Minibinder variants against Virus Gp157

The target is Virus Gp157, from Lachnospiraceae.

Target sequence: MKYFTSAAANKWIKSLEDEKSFYISLEDTANVYILAEGEEIEKPDYDYEQVNGEIAKLDYKVRKIRHAINIFNATTVLEGLNITIDEALVMMAQLNNRKNKLDCMRRRLPKERVNPMVSRAKSYVEYEYANYDINKVKVDYQQISEEITKIQLALDMCNQTKTFEINIE

Starting binder sequence: SYRLNDDEAERIAAGLLRYVNNNPDLDLDDDEDFDYFEDIMQEVASDVLDPKYVDEIVDAMVEFAEENSYDDLYELVEDMIDSLQ

The predicted pose of the binder on its target:
């Protein structure tokens, strides 16, 4: 029985997957061998039952660890934010998507002549107008950027300090 | 080529951010770390997209991650997904 940070649990998964890759490579290399008619060689060292058993054990551990991490992310509330880790990750993706859209909007001129090459009416001038307060968008862009940073810092702190139990024999 | 709508982009980004959040030592210059990240890209895209678009989107994400070097993997994920919208 042990307690793990999220980072330590994911490192454990990586080491188990690396060990599995060794067994898969051994199996891929040695599950068959080729002889010419009348040729004799020492067949490759491959124990199917052992390799298959080791892979199954590694797979079991990985899925138990992944499940524990999923529970931790779904149930752990970030200090100062009153949302779970999972909610924070979704919120960060949403805020970034809005930030990217506001980045374009904050750069717009209040009035801009439509490029004659794309104008609907080639015989007269058209203008494109911002239908929003550009200065408000500039302020909101900065506030979203600050909120994304706040969430990222809370996630980093949580990942370095909070532990959860993973029970594997 | 297929372009992600807002819902697809947000869901894929959230899934990849979850992985990055859980792997603070992830080094995409390491071939094993990169291969593992690609497996996660496949898993996350498969949960969100119609199967016929998954390979195309994963290939595009792999290409972006191979062509761009980032110190901040959160930023890498966000820029990568933005490039596919």
């Amino acid at each position: 029985m042990k307690y793990f940070t999220s980072a330590a649990a994911n490192k454990w998964i990586k080491s188990l997957e690396d060990e599995k890759s060794f067994y898969i490579s051994l199996e891929d290399t040695a599950n068959v061998y080729i002889l010419a008619e009348g040729e004799e060689i020492e067949k490759p060292d491959y124990d199917y039952e052992q390799v298959n058993g080791e892979i199954a054990k590694l797979d079991y551990k990985v899925r138990k660890i992944r499940h524990a991490i999923n529970i931790f992310n779904a149930t752990t509330v970030l200090e100062g934010l009153n949302i779970t880790i999972d909610e924070a990750l979704v919120m960060m993706a949403q805020l970034n998507n809005r930030k990217n859209k506001l980045d374009c909007m904050r750069r717009r001129l209040p009035k801009e002549r439509v490029n004659p090459m794309v104008s609907r009416a080639k015989s007269y001038v058209e203008y494109e107008y911002a239908n929003y307060d550009i200065n408000k968008v500039k302020v909101d862009y900065q506030q979203i950027s600050e909120e994304i940073t706040k969430i990222q810092l809370a996630l980093d702190m949580c990942n370095q300090t909070k532990t959860f139990e993973i029970n594997i024999e | 080529s297929y372009r992600l709508n807002d819902d697809e982009a947000e869901r894929i980004a959230a899934g990849l951010l979850r992985y990055v959040n859980n792997n603070p030592d992830l080094d995409l210059d390491d071939d094993e770390d990169f291969d593992y990240f690609e497996d996660i890209m496949q898993e996350v895209a498969s949960d969100v997209l119609d199967p016929k678009y998954v390979d195309e989107i994963v290939d595009a994400m792999v290409e972006f991650a191979e062509e761009n070097s980032y110190d901040d993997l959160y930023e890498l994920v966000e820029d990568m997904i933005d490039s596919l919208q």

All structures and binding outcomes described here are computed predictions, and none comes from an experiment.

The first variant, R18H in binder helix 1, is predicted to be deleterious relative to the starting design. Arg18 forms a salt bridge with target Asp86, hydrogen bonds to Asn70 and rests against Leu89. Histidine is shorter and mostly uncharged, so it probably cannot do the same, although the variant cannot be placed reliably enough to read its contacts.

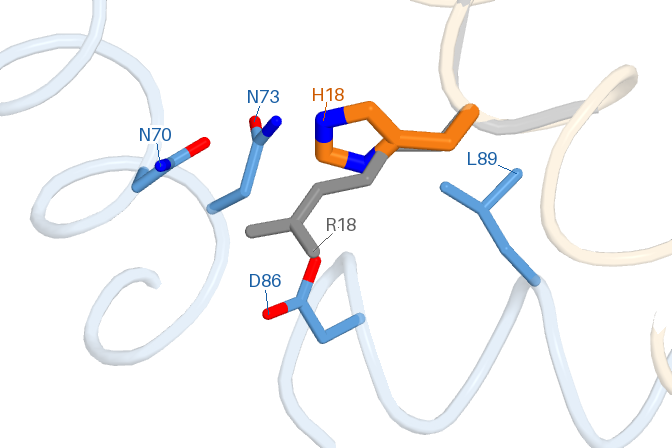
R18H beside target Asn70, Asp86 and Leu89, with the old side chain in gray, the new one in orange and target residues in blue. Dashes in these pictures mark polar contacts in a single prediction; the description keeps to bonds found in a majority of the models.

Y74Q, in helix 4, is also predicted to be deleterious, so the starting design remains the current lead. The binder's tyrosine lies against target Met92 and Gln152. The variant's position on the target is uncertain, but the loss of a broad aromatic surface is a plausible cause.

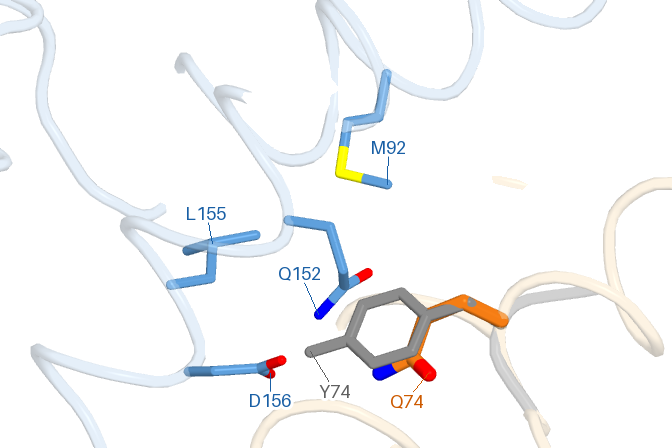
Y74Q with target Met92, Gln152, Leu155 and Asp156.

The replacement D82N, further along helix 4, is predicted to be beneficial. Asp82 only grazes target Asn100, whereas Asn82 settles against it and hydrogen bonds to target Asn96. A neutral amide can both donate and accept hydrogen bonds, which may suit these asparagines better than a carboxylate does. This variant becomes the current lead.

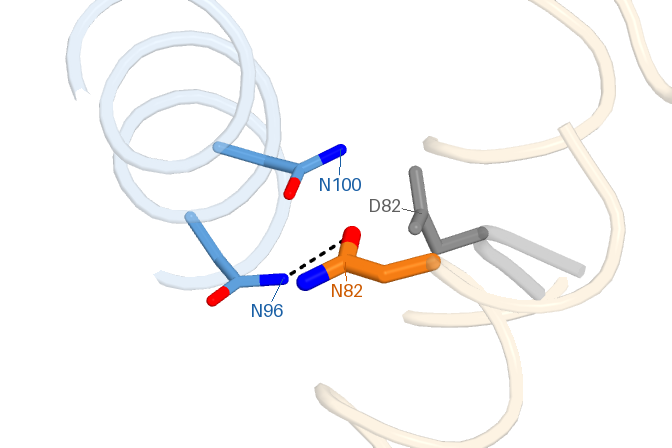
D82N with target Asn96 and Asn100.

In helix 1, D6N is predicted to be deleterious. Asp6 hydrogen bonds to target Asn97 in the current lead, and Asn6 hardly reaches that residue. New contacts from binder Asn21 to target Leu155, and between the backbones of binder Asn22 and target Ala7, do not compensate. The charge may also matter, since Asp6 pairs with target Lys101 in the starting design.

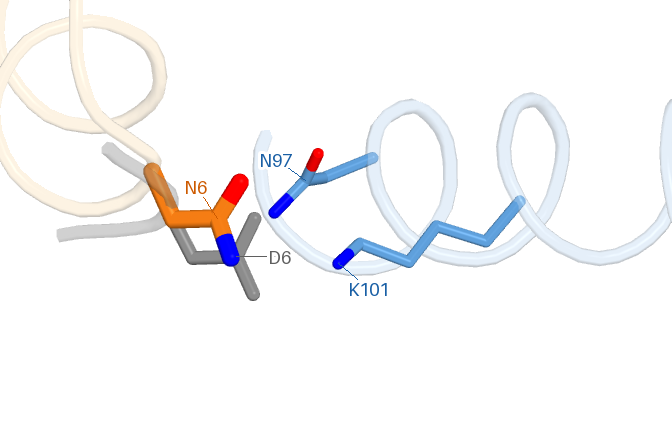
D6N with target Asn97 and Lys101.

R18L is predicted to be deleterious. Leucine preserves the packing against target Leu89 but gives up the salt bridge to Asp86. Together with the histidine variant, this suggests that binder position 18 needs a long, positively charged side chain, and that nonpolar contact alone is insufficient.

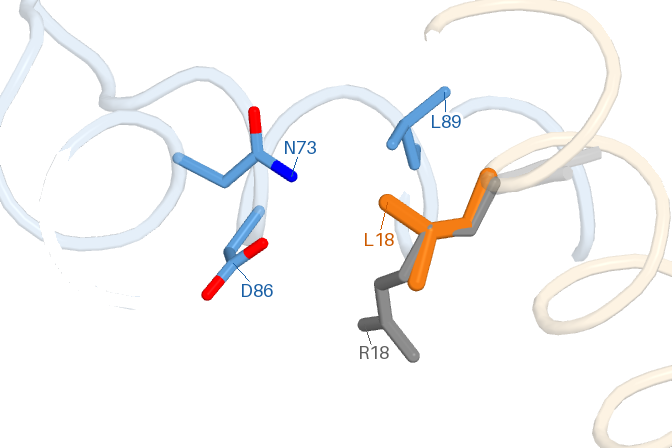
R18L with target Asn73, Asp86 and Leu89.

The prediction for Y36G, in helix 2, is neutral. Neither the current lead's tyrosine nor the glycine holds a persistent contact with the target, which may be why the ring is dispensable. Binder Arg18 picks up a hydrogen bond to target Asn70, but the replacement is not kept.

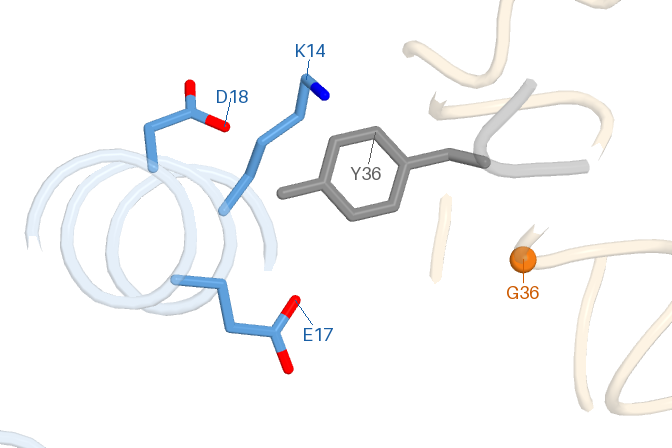
Y36G with target Lys14, Glu17 and Asp18.

N21F, in helix 1, is predicted to be strongly beneficial. Asn21 touches target Leu89 and makes side-chain and backbone hydrogen bonds with Asn159. Phe21 retains the backbone bond and packs against target Ile85, Leu155 and Asn159. The ring appears to fill a largely hydrophobic patch that a small amide covers poorly. Binder Leu17 also gains contact with target Met92, and binder Arg18 bonds to target Asn70. N21F joins D82N in the current lead.

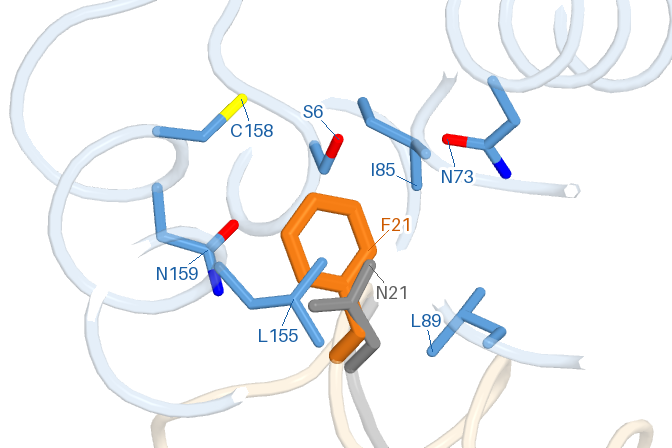
N21F with target residues including Ile85, Leu89, Leu155 and Asn159.

A13S, also in helix 1, is predicted to make little difference and is not carried forward. Serine sits more closely against target Ala93 than alanine does. Other contacts shift in both directions: binder Glu78 gains a salt bridge to target Lys99, for example, while binder Asp6 and Asn82 lose their hydrogen bonds to target Asn97 and Asn96. The gains and losses may cancel.

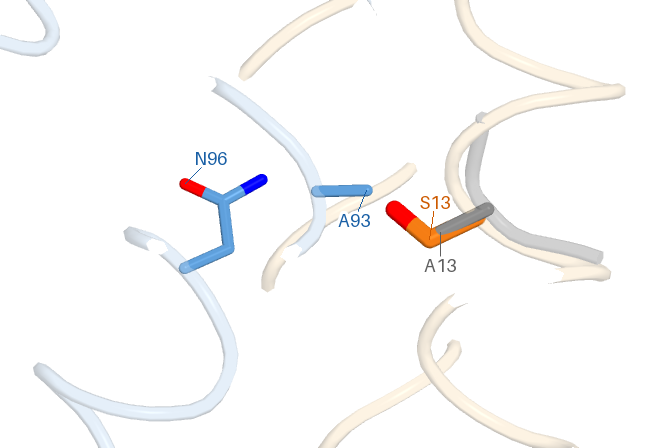
A13S with target Ala93 and Asn96.

The next variant combines Y36D in helix 2 with E78M in helix 4, and the pair is predicted to be beneficial. Tyr36, which in the current lead hydrogen bonds to target Glu17, gives way to an aspartate that forms a salt bridge with target Lys14. Glu78 lies against target Asn96 alone, whereas Met78 also reaches Met92 and Ile148 and makes a backbone hydrogen bond with Asn96. Binder Ala13 and Tyr74 gain packing on target Ala93 and Leu155, respectively. The charge pairing, the added hydrophobic contact or both could be responsible, as neither replacement is tested alone. Both enter the current lead.

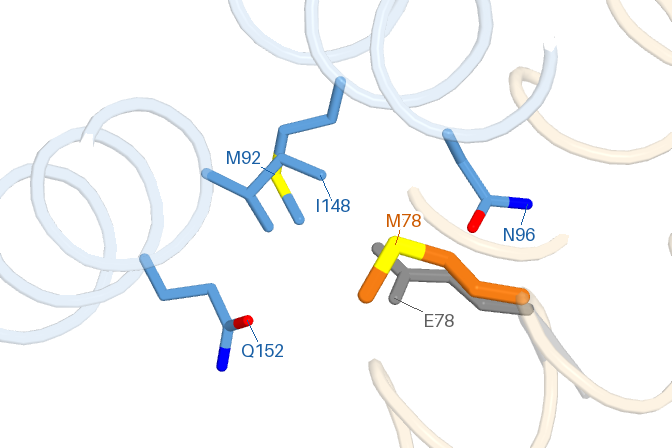
E78M with target Met92, Asn96, Ile148 and Gln152.

D72Y, in a binder loop, is predicted to be neutral. Asp72 hydrogen bonds to target Gln152, while tyrosine lies across Gln152 and Asp156 and bonds to the latter. Binder Glu75 takes up a bond to target Gln152 and binder Pro24 meets target Asn159, but binder Ala13 loses its packing on target Ala93. The rearrangement brings no evident advantage, and Asp72 stays.

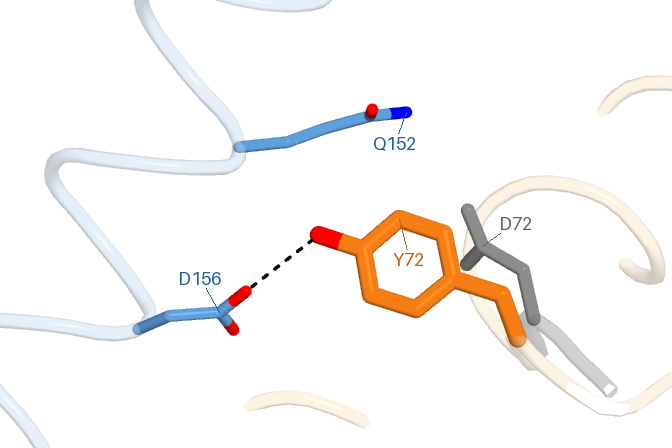
D72Y with target Gln152 and Asp156.

A strongly deleterious effect is predicted for F21S. Serine keeps the backbone hydrogen bond with target Asn159 but loses the ring's packing against Ile85, Leu155 and Asn159. Binder Tyr74 also leaves target Leu155 and bonds to Asp156. A small polar side chain probably leaves the hydrophobic patch uncovered.

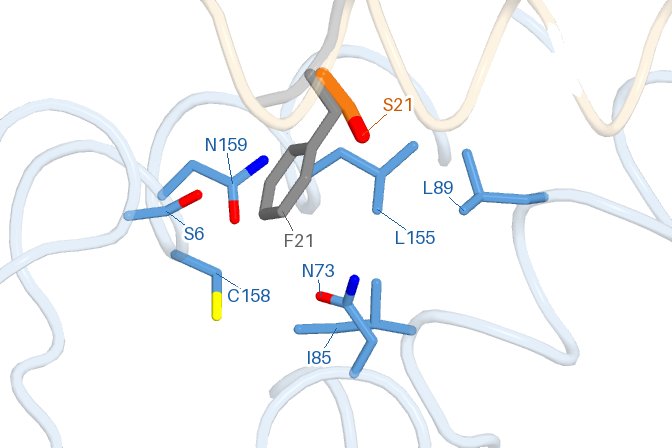
F21S with target residues including Ile85, Leu155 and Asn159.

F21T is likewise predicted to be strongly deleterious. Threonine adds a side-chain hydrogen bond to target Asn159 alongside the backbone one, yet the ring's packing is again lost and binder Tyr74 shifts in the same way. Asparagine, serine and threonine all fall well short of phenylalanine, suggesting that nonpolar bulk counts for more here than hydrogen bonding. The current lead keeps Phe21.

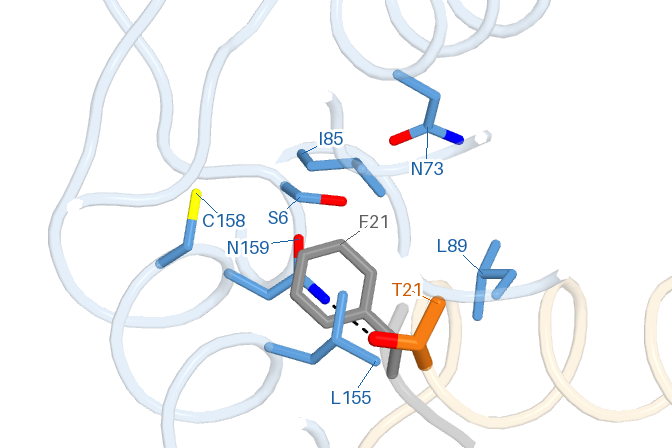
F21T with target residues including Ile85, Leu155 and Asn159.

In helix 2, E32D is predicted to be neutral and is not adopted. Glu32 forms a salt bridge with target Lys14 but also sits near the like charge of target Asp18. The shorter aspartate engages neither consistently, so an attraction and a repulsion may disappear together.

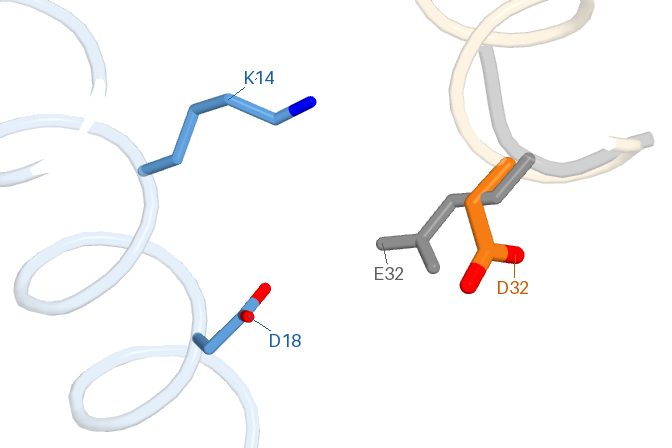
E32D with target Lys14 and Asp18.

E75Q, in helix 4, is predicted to have no appreciable effect. Neither side chain makes a lasting contact with the target, so removing the charge seems to leave the interface as it is. The current lead is unchanged.

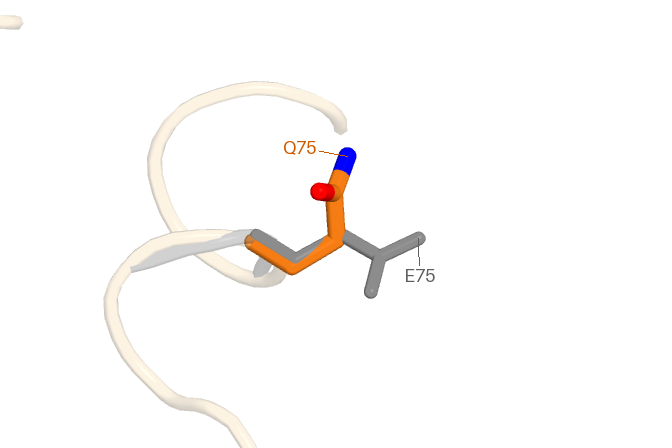
E75Q, with no target residue near enough to be drawn.

For the loop replacement N23Y, the prediction is again neutral. Asn23 only brushes target Asn10, while tyrosine packs against it and hydrogen bonds to its backbone. Binder Phe21 gains contact with target Ser6. However, binder Asn22 trades its backbone bond with Asn10 for packing, and binder Asp25 no longer rests on target Lys11. The new contacts seem to displace existing ones, and the replacement is not kept.

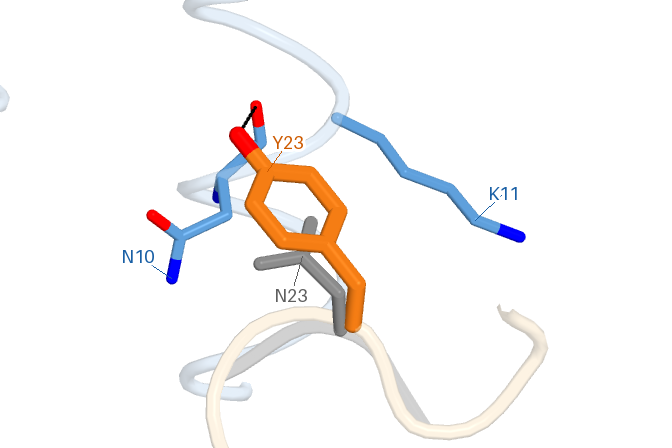
N23Y with target Asn10 and Lys11.

N22Y, at the end of helix 1, is predicted to be deleterious. Asn22 hydrogen bonds to target Ser6 and makes a backbone bond with Asn10. Tyrosine instead lies against target Asn10 and Ile69 and bonds to Asn73. Binder Ala14 and Asp25 lose their packing on target Val90 and Lys11, and binder Arg18 loses its bond to target Asn70. Losses this widespread suggest that the ring disturbs the seating of the helix.

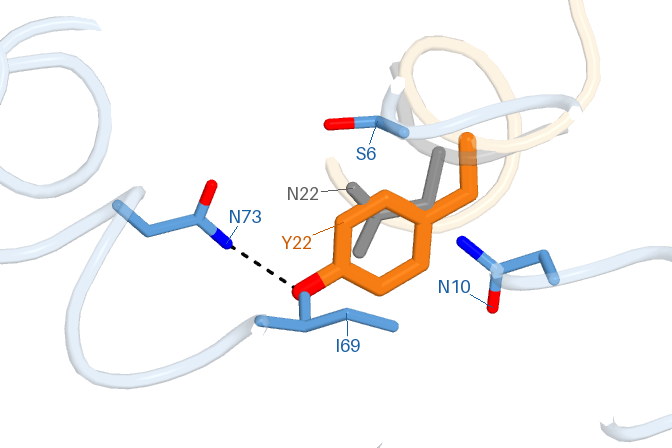
N22Y with target Ser6, Asn10, Ile69 and Asn73.

D33P, in helix 2, is predicted to be neutral and is not retained. Asp33 makes only a glancing contact with target Lys14, and proline has no stable partner on the target. Binder Asp25 loses its packing on target Lys11 without apparent cost. Position 33 seems to contribute little to the interface.

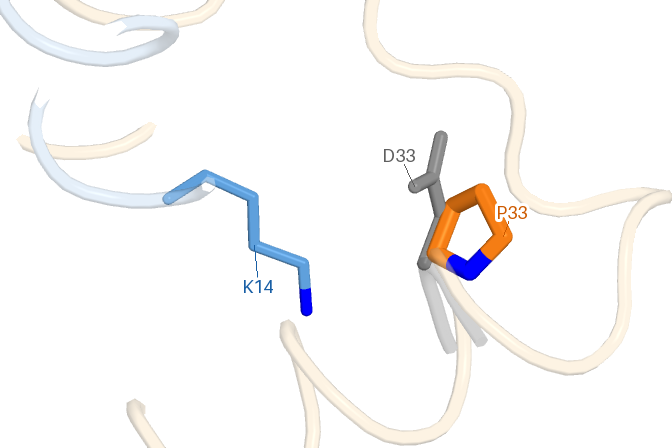
D33P with target Lys14.

The best design overall carries N21F, Y36D, E78M and D82N. Together they are predicted to be strongly beneficial relative to the start, and the interface is modelled with confidence.

Final binder sequence: SYRLNDDEAERIAAGLLRYVFNNPDLDLDDDEDFDDFEDIMQEVASDVLDPKYVDEIVDAMVEFAEENSYDDLYELVMDMINSLQ

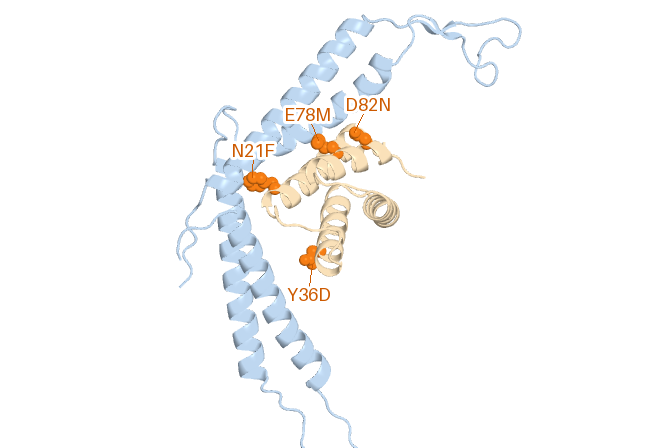
The final complex, with the target in pale blue, the binder in pale orange and the side chains that differ from the start as orange spheres.

The predictions favor a binder that engages this target mainly through helices 1 and 4. The clearest preference is for a large hydrophobic side chain at binder position 21, where phenylalanine covers target Ile85 and Leu155. Along the same helix, binder Ala13, Ala14 and Leu17 meet the nonpolar surface of target Val90, Met92 and Ala93. Around this core, the predictions favor arginine at 18 for target Asp86, aspartate at 6 for target Asn97 and Lys101, and a compact asparagine at 22 for target Ser6 and Asn10.

On helix 4, they favor tyrosine at 74 against target Met92, Gln152 and Leu155, and a neutral amide at 82 beside target Asn96 and Asn100. Methionine at 78, reaching target Met92 and Ile148, and aspartate at 36 in helix 2, pairing with target Lys14, are supported only as a combination.

The predictions argue against small polar residues at binder position 21, removing the charge at 6 or 18, losing the ring at 74 and adding a bulky one at 22. The single replacements tried at 13, 23, 32, 33, 36, 72 and 75 are tolerated without predicted gain, even where they add contacts.